# Side-chain swaps in a nanobody modelled against a *Cnuibacter physcomitrellae* toxin

The starting design was a 113-residue nanobody set against a toxin from *Cnuibacter physcomitrellae*, possibly one domain of the full protein. All structures and outcomes were computed, and none was confirmed by experiment.

Target: MGRTYWVQSAAKHGVAREDVMHVVDRPELVIRDFDPPRPPSTGRVDLYVGHTADGTLLEVLLDVDAVAERVTVFHAMPLRRSIAERAIRMARERQ

Starting binder: DVQLQASGGGSVQAGGSLRLSCVASQNINSLSINGWYRQVPGSQRERVALILDGSTLLAGSVEGRFTISRDNAKNSIYLQMNNLKPEDSAVYYCRASRGREYWGQGTQVTVSS

Predicted structure:
């Protein structure tokens, strides 16, 4: 993957960048096209779910621009049940 | 480090049932993602079942026949396999993660027609 960018919203819930990168590097579940693109970006919005090194389960949203080889982290927080349920439903539907 | 011990495999006729168990050496409460995977020689290991924060996902080929569950008091995860088919024959591995992933040693399941 190319460069990783970080917007302010990625830090809103106090999740350190190294914790986010741990999840992105070793995800437990990845849902591509989790949300529609966020204008003005046309990038694909992907969900990464995984643990931090100390075992905290996170949800991470990435804006993926494959043409520019750019990934932007815009959301990271402890996994919410509603997000886990939606991710599982989407994974099940796509198998 | 966490060690996982898988057991419960064996030989069974098609239509039969088996229950796989995986016991963790440490408190499994801290391992909030758990799963079962299987591998046939010459193929990549495939996910059969996943527990994610209490939600479960079964592979389409086993949905309705297999159930994954977890018993925190016994530090164990289980795979109940019903209505077994010859294509279910494989080595089954349990997996758990907490920042790192941990794998059981595998248990052989053989289903004869």
């Amino acid at each position: 993957m190319g460069r990783t960018y970080w917007v302010q919203s990625a830090a809103k819930h106090g999740v350190a960048r190294e914790d986010v990168m741990h999840v992105v590097d070793r995800p437990e579940l990845v849902i591509r096209d989790f949300d529609p693109p966020r204008p003005p970006s046309t990038g694909r919005v992907d969900l990464y779910v995984g643990h931090t090194a100390d075992g905290t389960l996170l949800e991470v949203l990435l804006d993926v621009d494959a043409v520019a080889e750019r990934v932007t982290v815009f959301h990271a927080m402890p996994l919410r049940r509603s997000i886990a349920e939606r991710a599982i439903r989407m994974a099940r539907e796509r198998q | 480090d966490v060690q996982l011990q898988a057991s419960g495999g064996g030989s069974v006729q098609a239509g039969g049932s088996l229950r796989l168990s995986c016991v963790a050496s440490q408190n499994i409460n801290s391992l909030s993602i758990n799963g079962w995977y299987r591998q046939v020689p010459g193929s990549q290991r495939e996910r059969v079942a996943l527990i994610l924060d209490g939600s479960t996902l079964l592979a389409g080929s086993v949905e309705g026949r297999f159930t994954i569950s977890r018993d925190n008091a016994k530090n164990s995860i289980y795979l109940q396999m019903n209505n077994l088919k010859p294509e279910d024959s494989a080595v089954y591995y349990c997996r758990a993660s907490r920042g790192r992933e941990y794998w059981g040693q595998g248990t052989q399941v053989t289903v004869s027609s």

Numbering is sequential along each chain rather than by an antibody scheme, and residues are the binder's unless assigned to the target.

In CDR2, Leu52 lay against target Leu29, Val49 and Leu57. Ser55 touched target Ile88, and binder Leu57 rested on the helix bearing target Ile88, Ala91 and Arg92. The backbones of Thr56 and Leu58 hydrogen-bonded to target Arg92 and Gln95, respectively, while framework Glu63 formed a salt bridge with that arginine.

CDR1 and CDR3 supplied polar contacts. Arg95 paired with target Glu28, Ser97 hydrogen-bonded to target Glu28 and His51, Ser32 to the same histidine, and the Gly99 backbone to target His22. Each candidate was compared with its parent sequence, the best design up to that point.

## 1. Position 33

Histidine in place of Ile33 was expected to hurt binding severely. This CDR1 isoleucine had made no steady target contact, yet with histidine the binder could not be placed reliably. A polar ring may have fitted poorly here.

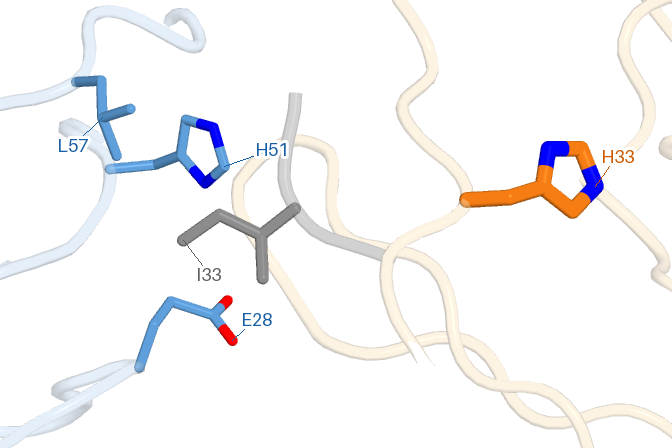
Histidine (orange) in place of Ile33 (gray), overlaid on the parent pose, with target Glu28, His51 and Leu57 (blue). Only one of the repeated predictions is pictured each time, with dashes for its possible hydrogen bonds; only those that persist from model to model count as bonds in the text.

## 2. Positions 52 and 97

Alanine in place of Leu52, with leucine in place of Ser97, was expected to hurt greatly. No dependable arrangement emerged. Alanine shortened a side chain that had covered a hydrophobic patch, and leucine removed the hydroxyl bonded to target Glu28 and His51. Either could have been responsible.

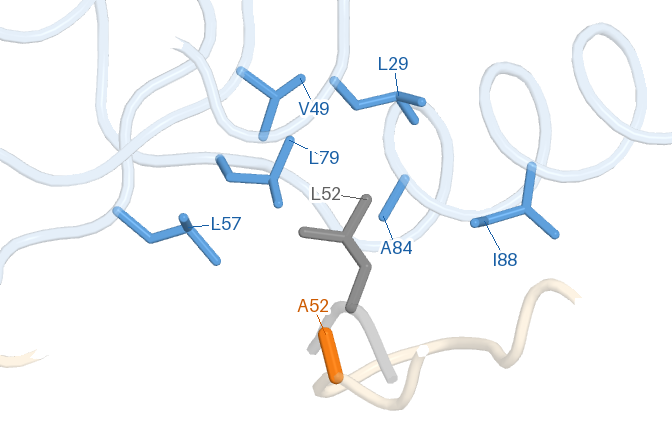
Alanine in place of Leu52, overlaid on the parent pose, with target Leu29, Val49 and Leu57.

## 3. Position 33

Valine in place of Ile33 was expected to help, and this candidate became the parent sequence. Unlike the starting isoleucine, valine settled against target Glu28, His51 and Leu57, while the Gly99 backbone switched its hydrogen bond from target His22 to His51. The shorter nonpolar side chain may have allowed closer seating.

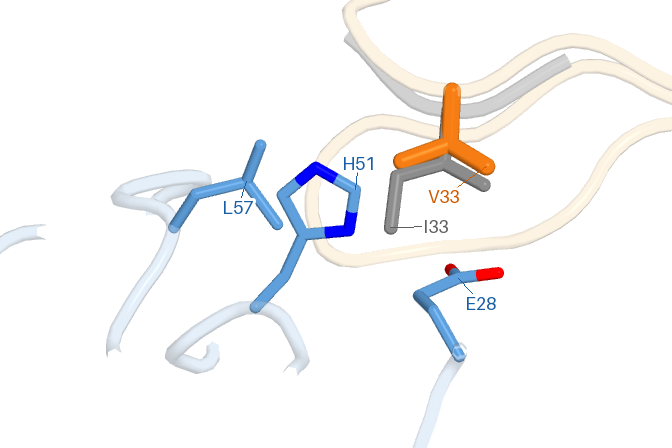
Valine in place of Ile33, with target Glu28, His51 and Leu57.

## 4. Positions 34 and 100

Leucine in place of Asn34 and asparagine in place of Arg100 were together expected to help, and both were carried forward. Neither position touched the target steadily before or after, although Asp53 gained contact with target Leu79. The benefit was presumably indirect and could not be assigned to either swap.

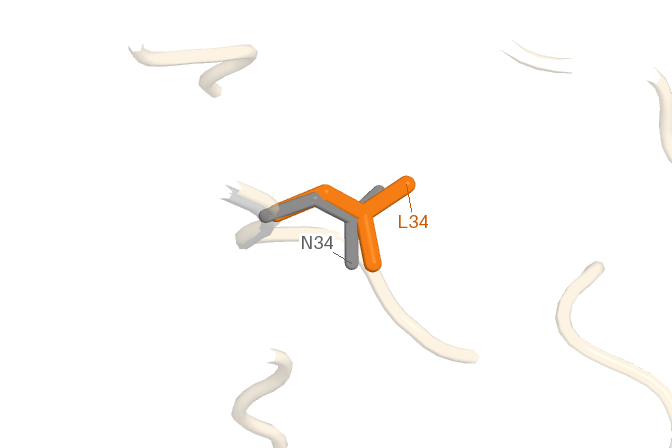
Leucine in place of Asn34, with no target residue near enough to be drawn.

## 5. Position 99

Serine in place of Gly99 left predicted binding about the same and was not retained. Glycine had grazed target His51, Thr52 and Gly55, whereas serine met target Asp54. Arg98 gained hydrogen bonds to target His51 and the Gly55 backbone as Ser97 lost its bond to the histidine, so the changes may have cancelled.

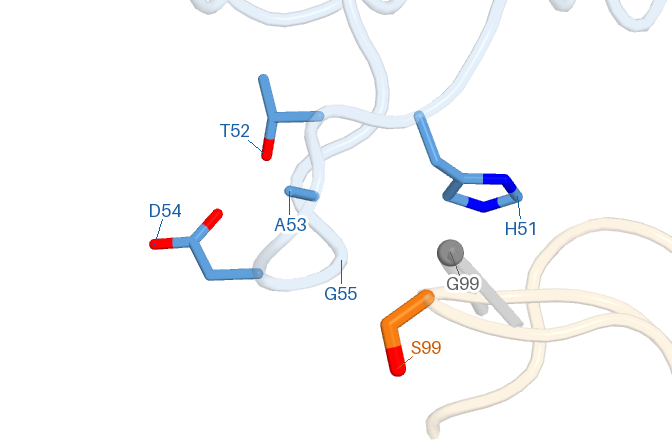
Serine in place of Gly99, with target His51, Thr52, Asp54 and Gly55.

## 6. Position 57

With phenylalanine in place of Leu57, the candidate was expected to suffer badly. The ring kept leucine's contacts with target Ile88, Ala91 and Arg92 and also reached target Gln95. However, Ser32 lost its bond to target His51 and Leu52 left target Leu29, suggesting that the extra bulk disturbed the wider fit.

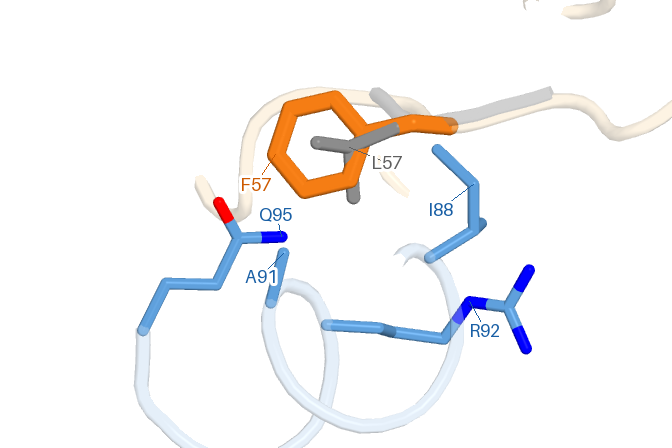
Phenylalanine in place of Leu57, with target Ile88, Ala91, Arg92 and Gln95.

## 7. Positions 33 and 56

Arginine in place of Val33, combined with aspartate in place of Thr56, was expected to hurt sharply. Arginine replaced valine's compact packing with a salt bridge to target Glu28, but approached the like charge of target Arg26. Position 56 lost its backbone bond to target Arg92 and only brushed target Ile88.

The binder shifted, separating Leu52 from target Leu29 and Val49 and breaking the Ser32 hydrogen bond. The two swaps' contributions could not be separated.

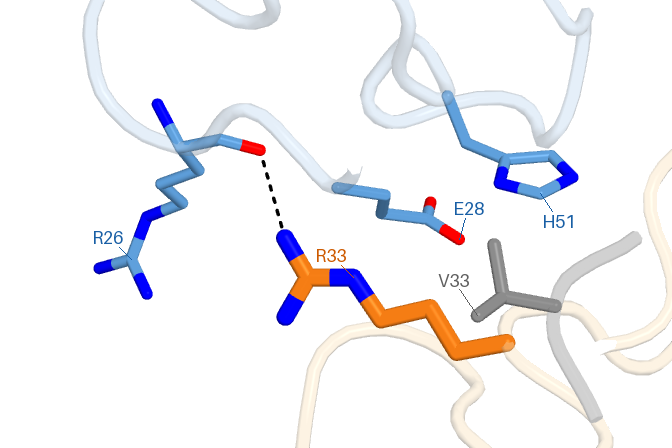
Arginine in place of Val33, with the parent overlaid on the new pose beside target Arg26, Glu28 and His51.

## 8. Position 52

A large predicted loss followed from tryptophan in place of Leu52. Leucine had nestled among target Leu29, Val49 and Ile88, but tryptophan left the binder's position uncertain. Although hydrophobic, the double ring was probably too large for this site.

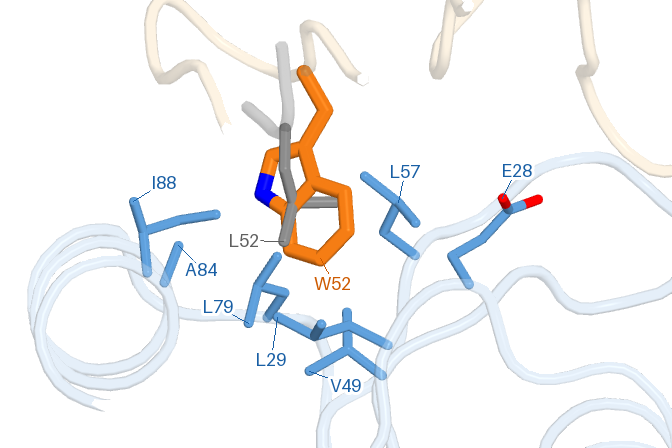
Tryptophan in place of Leu52, overlaid on the parent pose, with target Leu29, Val49, Leu57 and Ile88.

## 9. Position 97

Proline in place of Ser97 was expected to hurt. It still touched target Glu28 and His51 but could not donate serine's hydrogen bonds, a plausible cause. Leu52 moved from target Leu29 toward Leu79 and Ala84, while Ser32 lost its bond to target His51 and Asp53 left target Leu79.

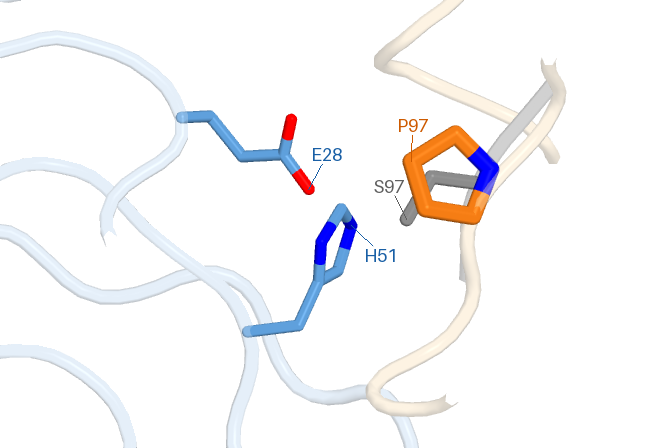
Proline in place of Ser97, with target Glu28 and His51.

## 10. Positions 57 and 99

Phenylalanine in place of Leu57, paired with glutamate in place of Gly99, was expected to hurt considerably. The ring again added target Gln95 to leucine's contacts, and glutamate lay against target Asp54 and Gly55. Arg98 gained a backbone bond to target His51, Ser97 lost its bond there, and Asp53 left target Leu79. Phenylalanine alone had already caused a large drop, so glutamate's own effect remained unclear.

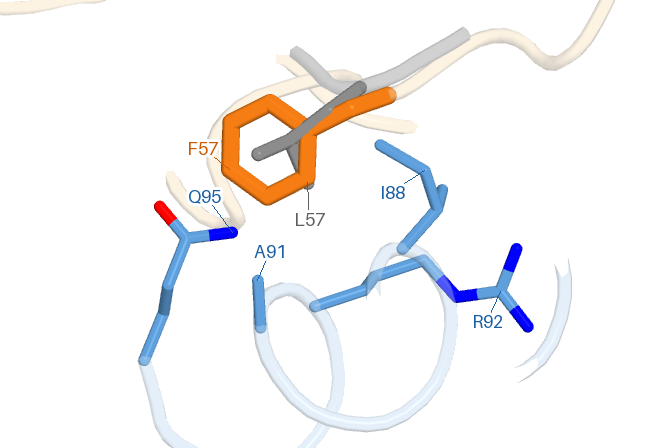
Phenylalanine in place of Leu57, drawn with target Ile88, Ala91, Arg92 and Gln95.

## 11. Position 98

Histidine in place of Arg98 was expected to make little difference, and the parent sequence stood. Arginine had only skimmed target His51 and Gly55; histidine sat more firmly against the glycine. The Ser32 bond to target His51 disappeared, apparently at little cost.

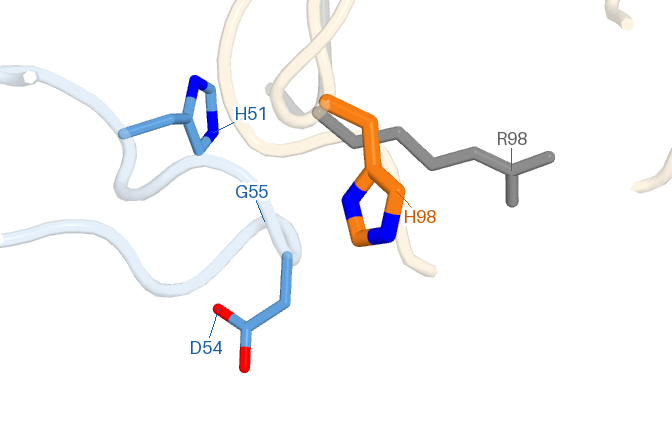
Histidine in place of Arg98, with target His51, Asp54 and Gly55.

## 12. Position 57

Asparagine in place of Leu57 was expected to hurt heavily. It retained contact with target Ile88 but not Ala91 or Arg92, and Leu52 lost target Leu29. Despite its similar size, the polar amide seemed a poor partner for the helix's nonpolar surface.

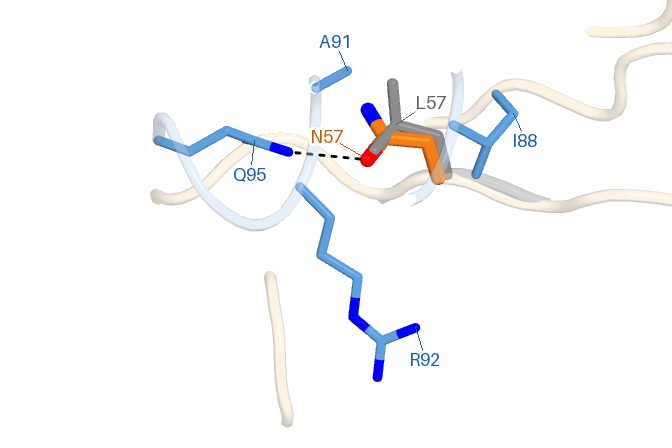
Asparagine in place of Leu57, with target Ile88, Ala91 and Arg92.

## 13. Position 97

Predicted binding declined with aspartate in place of Ser97. Aspartate kept a hydrogen bond to target His51 but put a negative charge beside target Glu28, where serine had bonded. Like proline, it lacked a donor for that glutamate, and repulsion may have added to the cost. Ser32 also lost its bond, and Leu52 left target Leu29.

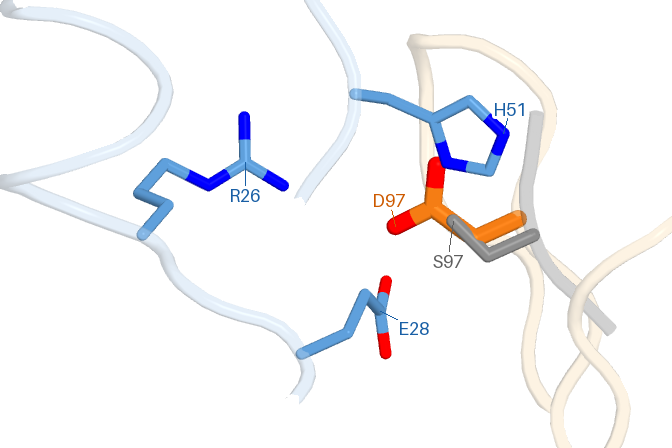
Aspartate in place of Ser97, with target Arg26, Glu28 and His51.

## 14. Position 32

Tyrosine in place of Ser32 was expected to help, giving a new parent sequence. Tyrosine gave up serine's bond to target His51 and made no steady contact itself. Instead, the Leu31 backbone bonded to that histidine and Arg98 settled against it, so the gain may have come from rearranged loops.

Leu52 traded target Leu29 for Leu79, Asp53 left target Leu79, and framework Arg47 lost a bond to the target Glu28 backbone.

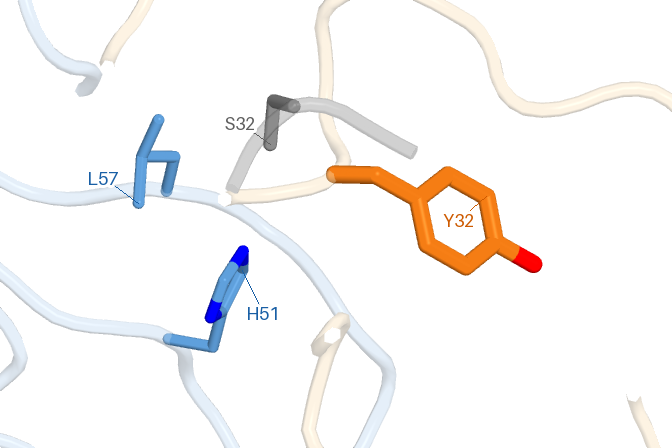
Tyrosine in place of Ser32, with target His51 and Leu57.

## 15. Positions 33 and 57

Isoleucine in place of both Val33 and Leu57 was expected to hurt greatly. Position 33 kept target Glu28 and His51 and added target Leu57, while binder position 57 kept its partners on the helix. Only Glu63 lost contact, with target Arg92. These small changes did not explain so large a drop, and either swap could have contributed.

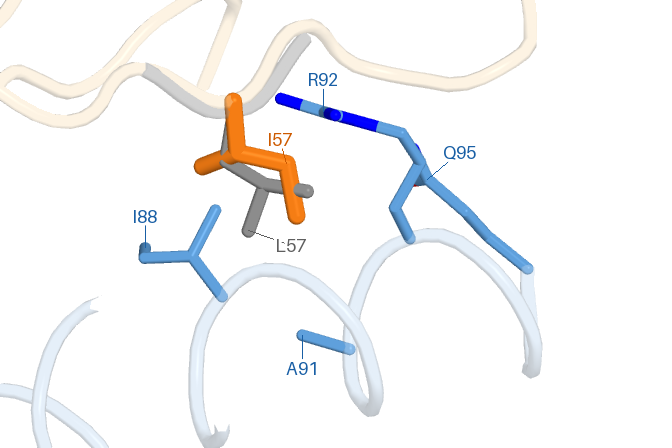
Isoleucine in place of Leu57, with target Ile88, Ala91 and Arg92.

## 16. Positions 57 and 99

Glutamate in place of Leu57, together with tyrosine in place of Gly99, was expected to do severe harm. The binder found no reliable placement. A charge replaced leucine on the target helix, and a large ring replaced a glycine that had skirted target His22, His51 and the adjoining loop. The first echoed the asparagine result, but neither swap was tested alone.

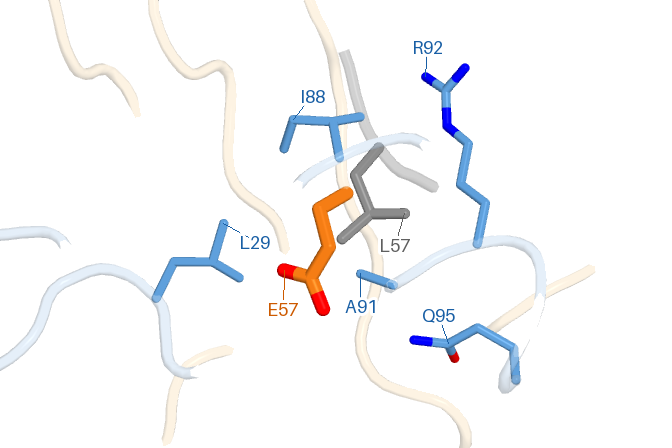
Glutamate in place of Leu57, overlaid on the parent pose, with target Ile88, Ala91 and Arg92.

## 17. Position 55

Asparagine in place of Ser55 was expected neither to help nor to hurt appreciably, and was not kept. It added target Glu85 to serine's contact with target Ile88. Leu52 returned to target Leu29 but left Leu79 and Ile88, Asp53 lost its backbone bond to target Arg81 while reaching Ala84, and Arg47 regained its bond. These exchanges apparently balanced.

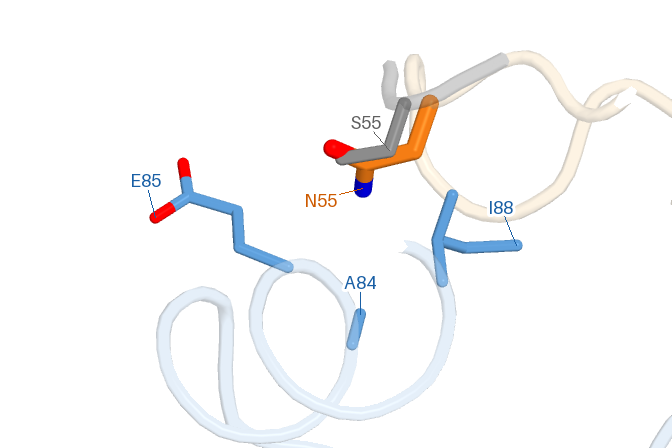
Asparagine in place of Ser55, with target Ala84, Glu85 and Ile88.

## Final design

Candidate 14 was the best overall, with a confidently modelled interface and predicted binding far better than at the start. It carried tyrosine in place of Ser32, valine in place of Ile33, leucine in place of Asn34 and asparagine in place of Arg100.

Final binder: DVQLQASGGGSVQAGGSLRLSCVASQNINSLYVLGWYRQVPGSQRERVALILDGSTLLAGSVEGRFTISRDNAKNSIYLQMNNLKPEDSAVYYCRASRGNEYWGQGTQVTVSS

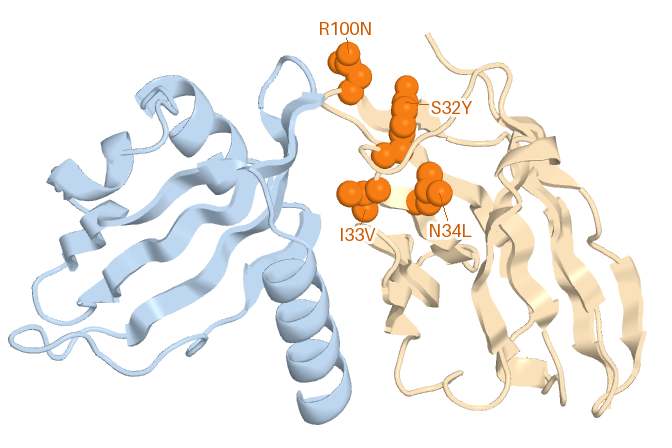
The final complex, with the target pale blue, the binder pale orange and the swapped side chains as orange spheres.

## What the predictions favored

The predictions favored leucine at both CDR2 anchors: Leu52 against target Val49, Leu57, Leu79 and Ile88, and binder Leu57 against target Ile88, Ala91 and Arg92. Every candidate that altered either fared far worse, with tryptophan at 52 and phenylalanine or asparagine at 57 doing so alone. Nearby, Asp53 formed a salt bridge with target Arg81, the Leu58 backbone bonded to target Gln95, and Glu63 touched target Arg92.

Around target Glu28 and His51, the preference was for compact, nonpolar valine at 33 and a small, neutral hydrogen-bond donor at 97, with Arg95 supplying the complementary charge. Target His51 was held by the Leu31 backbone and Arg98. Tyr32 and the Leu34/Asn100 pair were favored without steady contacts of their own, while positions 55, 98 and 99 tolerated asparagine, histidine and serine, respectively.

The predictions argued against aromatic bulk at either leucine anchor, polar groups at 57, histidine at 33, and proline or a negative charge at 97. An added contact did not by itself make a better design.